Client: What surface does this nanobody cover on its target, a bacterial ParE-like toxin domain-containing protein?

Target: MKHFTSPEFWKLYRTLPHSVKDLADKNFSLLKNNPRHPSLHMKKAGRYWSVRVGLHYRAVAVEVLSGLLWFWIGSHEDYNKLMG

Starting nanobody: QVQLQESGGGLVMTGGSLRLSCAVSGRTSTIRRVAWFRQAPGKEREFVSGMSWDGADTYSADSVKDRFTISRDKTKNTVYLQMNSLKPEDTAVYYCAAVPLNLKSLQYYPELYDYWGQGTQVTVSS

Consultant: Its CDR3 loop lies across a largely hydrophobic patch formed by target Tyr48, Val62, Phe71, Leu82 and Met83, bordered by Glu8 and Arg47. Numbering is sequential along each chain, with no antibody scheme. All structures and binding outcomes here are computed predictions, not measurements.

Client: What comes of giving the binder arginine in place of Ala56, serine in place of Val99, phenylalanine in place of Ser105 and lysine in place of Tyr109?

Consultant: Predicted affinity increases greatly, making this the working design. Lys109 replaces a hydrogen bond to target Glu8 with a salt bridge, and Phe105 gains contact with target Leu12. Position 99 still grazes target Tyr48, and 56 has no steady contact. Charge pairing and added packing may both help, but neither is isolated.

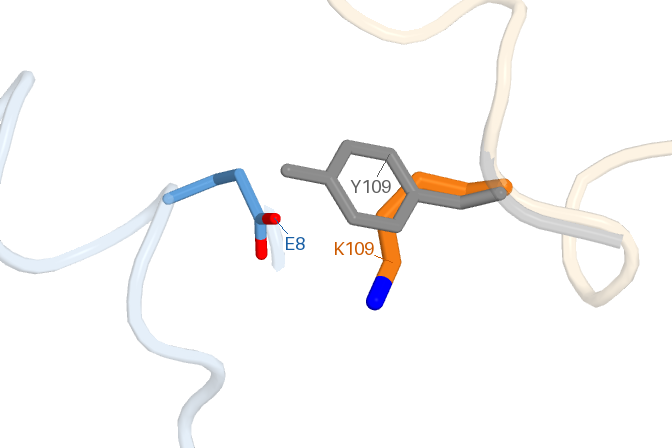
Lysine in place of Tyr109 beside target Glu8, with the old side chain gray, the new orange and the target blue. Only one of the repeated predictions is pictured each time, with dashes for its possible hydrogen bonds; a bond that most other predictions lack is treated as absent in the text.

Client: And methionine in place of both Leu106 and Asp114?

Consultant: Predicted affinity decreases sharply, leaving no reliable pose. Leu106 rests against target Glu8 and Phe71, while Asp114 forms a salt bridge with target Arg47 and a hydrogen bond with Tyr48. Losing that charge is one plausible cause.

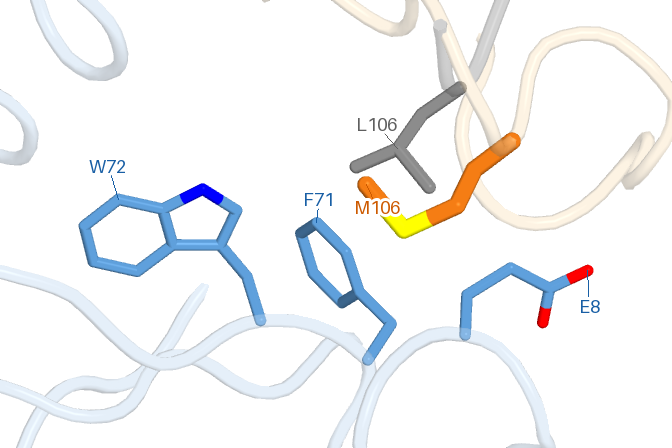
Methionine in place of Leu106, near target Glu8, Phe71 and Trp72.

Client: What about glutamate in place of Pro100, tyrosine in place of Leu106, arginine in place of Tyr108 and isoleucine in place of Leu112?

Consultant: This is predicted to bind far worse, and its placement is uncertain. Pro100 normally meets target Tyr48, both leucines meet target Phe71, and Tyr108 hydrogen-bonds to target Glu8. New charges and shapes may spoil that fit.

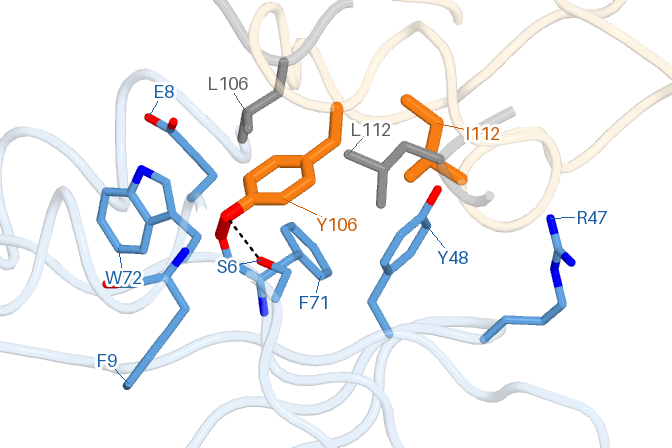
Tyrosine in place of Leu106 and isoleucine in place of Leu112, near target Glu8, Tyr48 and Phe71.

Client: Glutamine in place of Arg32 and Tyr108, leucine in place of Phe105 and tyrosine in place of Leu112?

Consultant: Predicted affinity decreases greatly, with no dependable pose. Leu112 sits against target Val62 and Phe71, its backbone bonded to Tyr48. Tyrosine may be too bulky there, though the other mutations could contribute.

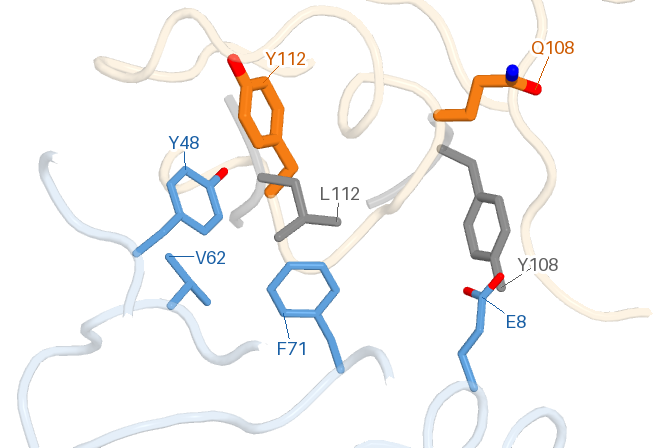
Tyrosine in place of Leu112 and glutamine in place of Tyr108, near target Glu8, Val62 and Phe71.

Client: Histidine in place of Tyr108 and arginine in place of Lys109?

Consultant: The variant is predicted to bind better and becomes the working design. His108 keeps the hydrogen bond to target Glu8, and Arg109 the salt bridge. Binder Phe105 now touches Glu8 too, and binder Glu111 reaches target Leu69, suggesting a snugger loop.

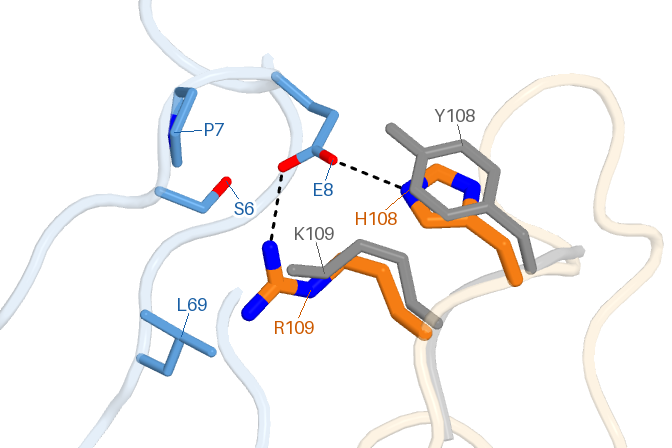
Histidine in place of Tyr108 and arginine in place of Lys109, near target Glu8 and Leu69.

Client: Leucine in place of Arg32, methionine in place of Pro100, isoleucine in place of Leu101 and valine in place of Leu112?

Consultant: This step brings a large decrease in predicted affinity and no trustworthy pose. Leu101 lies against target Tyr48, Phe71 and Met83. Isoleucine and valine branch closer to the backbone than leucine and may fit poorly, but no single cause is isolated.

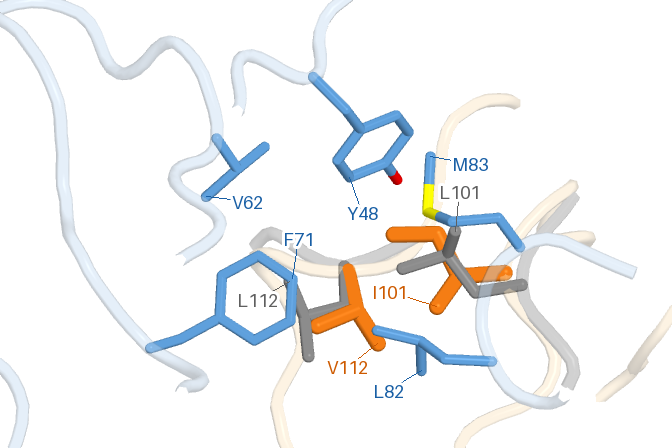
Isoleucine in place of Leu101 and valine in place of Leu112, overlaid on the earlier pose near target Tyr48 and Phe71.

Client: What about just methionine in place of Leu101?

Consultant: It is predicted to bind far worse. Methionine keeps leucine's partners and adds target Leu82, but binder Asn102 loses its packing on Leu82 and its hydrogen bond to the backbone of target Lys81. The longer side chain may displace its neighbor.

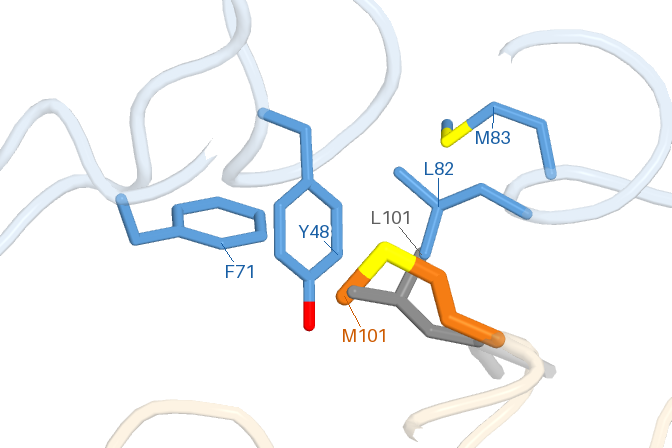
Methionine in place of Leu101, among target Tyr48, Phe71, Leu82 and Met83.

Client: Tyrosine in place of Arg33, in CDR1?

Consultant: Predicted affinity increases, and the mutation joins the working design. Neither residue steadily touches the target, so direct contacts don't explain it. The effect may be indirect: binder Leu101 gains packing on target Leu82, and His108 and Arg109 on target Glu8, while Phe105 loses its packing on target Glu8 and Leu12.

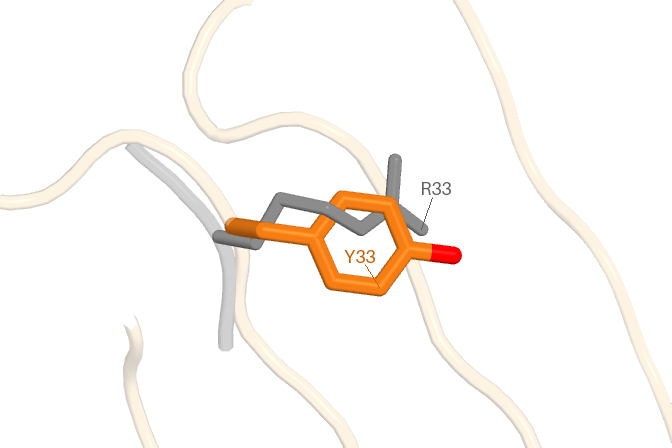
Tyrosine in place of Arg33, with no target residue close enough to draw.

Client: Alanine in place of Leu101 and asparagine in place of Glu111?

Consultant: Predicted affinity decreases steeply, and the pose is unresolved. Alanine probably cannot fill leucine's hydrophobic site, and asparagine may miss Glu111's contacts with target Val64 and Leu69.

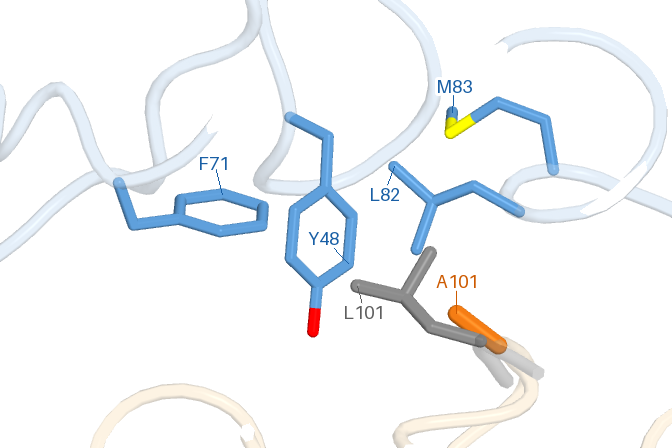
Alanine in place of Leu101, overlaid on the earlier pose near target Tyr48, Phe71, Leu82 and Met83.

Client: Asparagine in place of Arg32, phenylalanine in place of Ser99, tyrosine in place of Leu106 and valine in place of Leu112?

Consultant: That is predicted to bind much worse, without a credible placement. Arg32 and Ser99 only brush the target, so suspicion falls more on replacing the leucines that cover target Phe71.

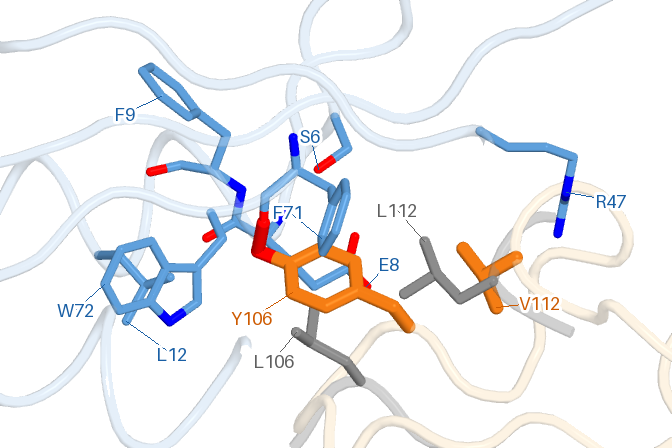
Tyrosine in place of Leu106 and valine in place of Leu112, near target Glu8, Arg47 and Phe71.

Client: Isoleucine in place of Glu111 and leucine in place of Asp114?

Consultant: Predicted affinity decreases greatly. Ile111 touches target Val62 and Val64 but loses the backbone hydrogen bond to Arg47. Leu114 still lies against target Arg47 and Tyr48, without aspartate's salt bridge or hydrogen bond. Packing apparently cannot replace these polar links.

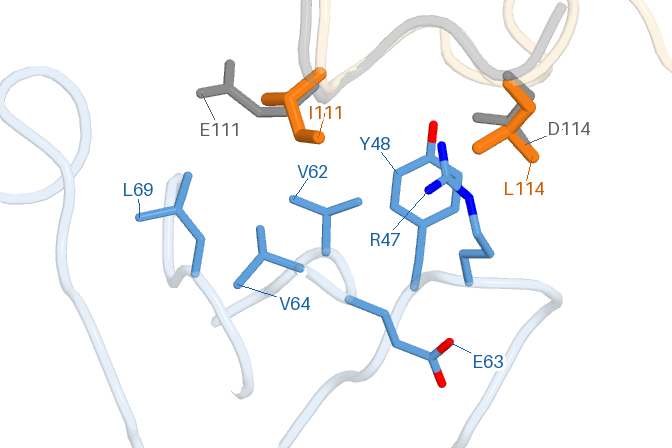
Isoleucine in place of Glu111 and leucine in place of Asp114, near target Arg47, Tyr48 and Val64.

Client: Proline in place of Leu101?

Consultant: It is predicted to bind far worse, with no clear pose. Proline lacks leucine's reach into the hydrophobic patch and may also distort the loop's backbone.

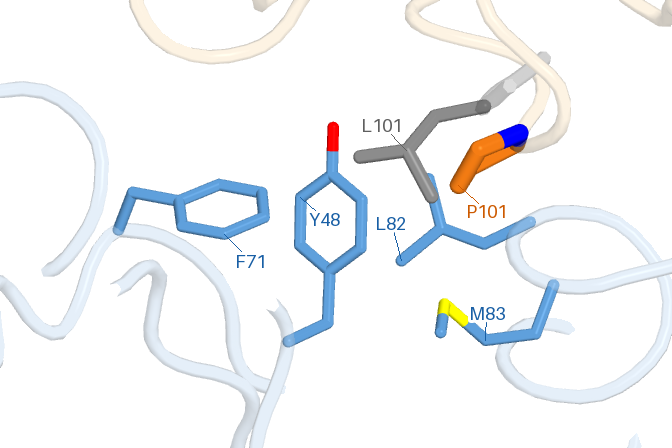
Proline in place of Leu101, near target Tyr48, Phe71, Leu82 and Met83.

Client: Aspartate in place of Pro100?

Consultant: Predicted affinity decreases sharply. Position 100 loses contact with target Tyr48, and the pose shifts: binder Leu101 leaves target Phe71, Leu82 and Met83 for Arg47. Proline's rigid, nonpolar ring probably helps seat the loop.

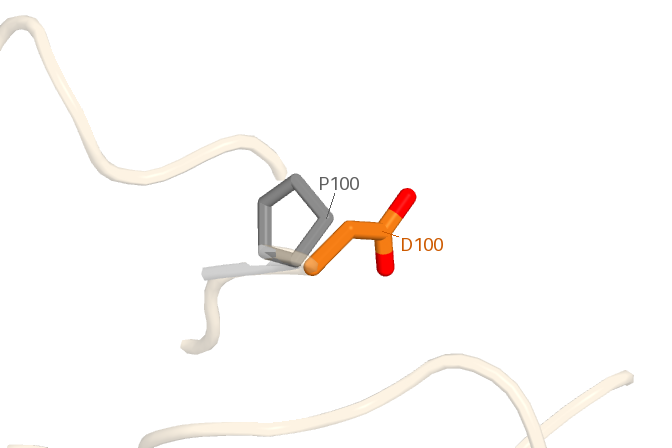
Aspartate in place of Pro100, with the old binder overlaid on the new pose and no target residue close enough to draw.

Client: Lysine in place of Arg32, serine in place of Phe105, phenylalanine in place of His108 and tyrosine in place of Arg109?

Consultant: This variant is predicted to bind worse. Phe108 loses histidine's hold on target Glu8, and Tyr109 trades the salt bridge for a hydrogen bond to Glu8's backbone. Positions 32 and 105 stay marginal, so weaker polar pairing is the likelier cause.

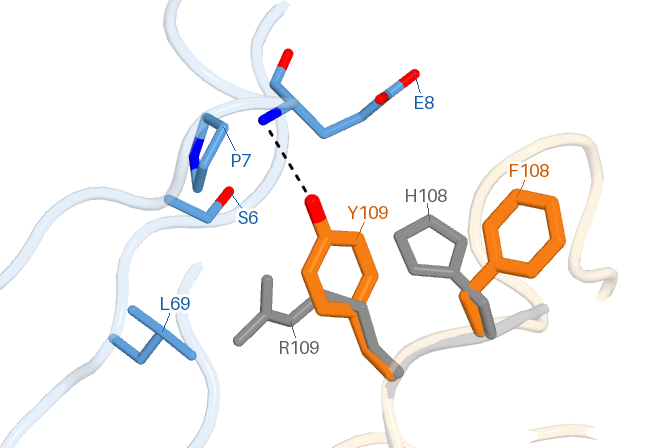
Phenylalanine in place of His108 and tyrosine in place of Arg109, near target Pro7 and Glu8.

Client: Threonine in place of Pro100, phenylalanine in place of Leu101, histidine in place of Arg109 and arginine in place of Leu112?

Consultant: The step greatly decreases predicted affinity, and no convincing pose emerges. Arg112 would put charge against target Val62 and Phe71, Phe101 may crowd its site, and His109 probably forfeits the salt bridge.

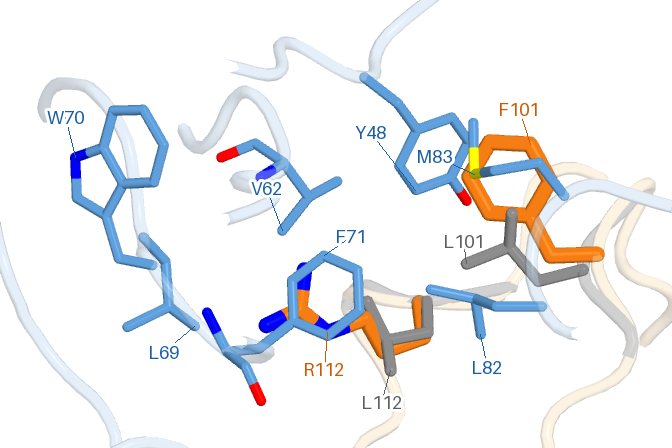
Phenylalanine in place of Leu101 and arginine in place of Leu112, overlaid on the earlier pose near target Tyr48, Val62 and Phe71.

Client: Leucine in place of Ser99, methionine in place of Pro100 and Asn102, and tyrosine in place of Leu101?

Consultant: That is predicted to bind far worse, its placement doubtful. Rewriting this stretch likely disturbs both the packing on target Tyr48 and binder Asn102's hydrogen bonds to target Lys81 and Leu82.

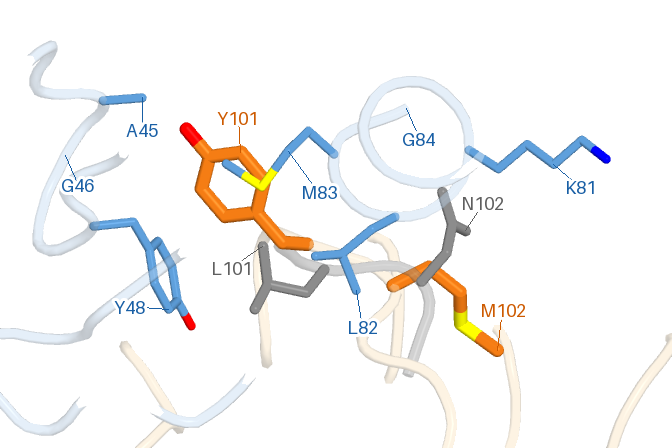
Tyrosine in place of Leu101 and methionine in place of Asn102, near target Tyr48, Lys81 and Leu82.

Client: Which design comes out best?

Consultant: The working design carrying Tyr33, Arg56, Ser99, Phe105, His108 and Arg109. It is predicted to bind far better than the start, with a confidently modelled interface.

Its sequence: QVQLQESGGGLVMTGGSLRLSCAVSGRTSTIRYVAWFRQAPGKEREFVSGMSWDGRDTYSADSVKDRFTISRDKTKNTVYLQMNSLKPEDTAVYYCAASPLNLKFLQHRPELYDYWGQGTQVTVSS

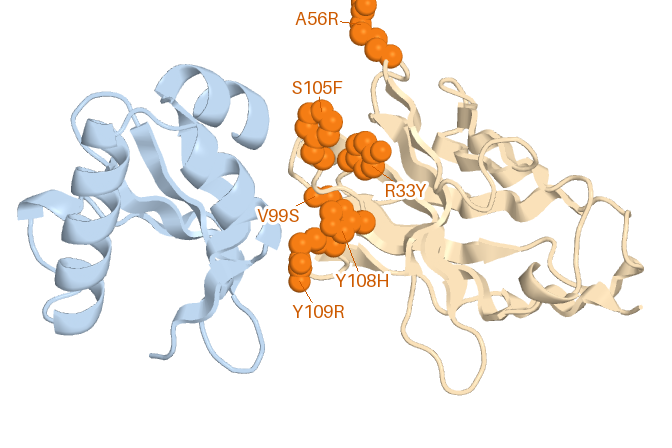
The whole complex, target pale blue and binder pale orange, with side chains that differ from the start as orange spheres.

Client: So what does this target want from a binder?

Consultant: The predictions favor a closely fitted nonpolar center in CDR3: Pro100 against target Tyr48, and leucines at 101, 106 and 112 around target Phe71. At the rim they favor polar partners: Asn102 for the backbone of target Lys81 and Leu82, a hydrogen-bonding residue at 108 and a positive charge at 109 for target Glu8, and Glu111 and Asp114 for target Arg47.

They argue against adding charge to the center, reshaping its leucines or making the rim greasy. The evidence is firmest for Pro100 and Leu101, where single mutations sharply decrease predicted affinity; the other interface preferences are inferred from combined changes.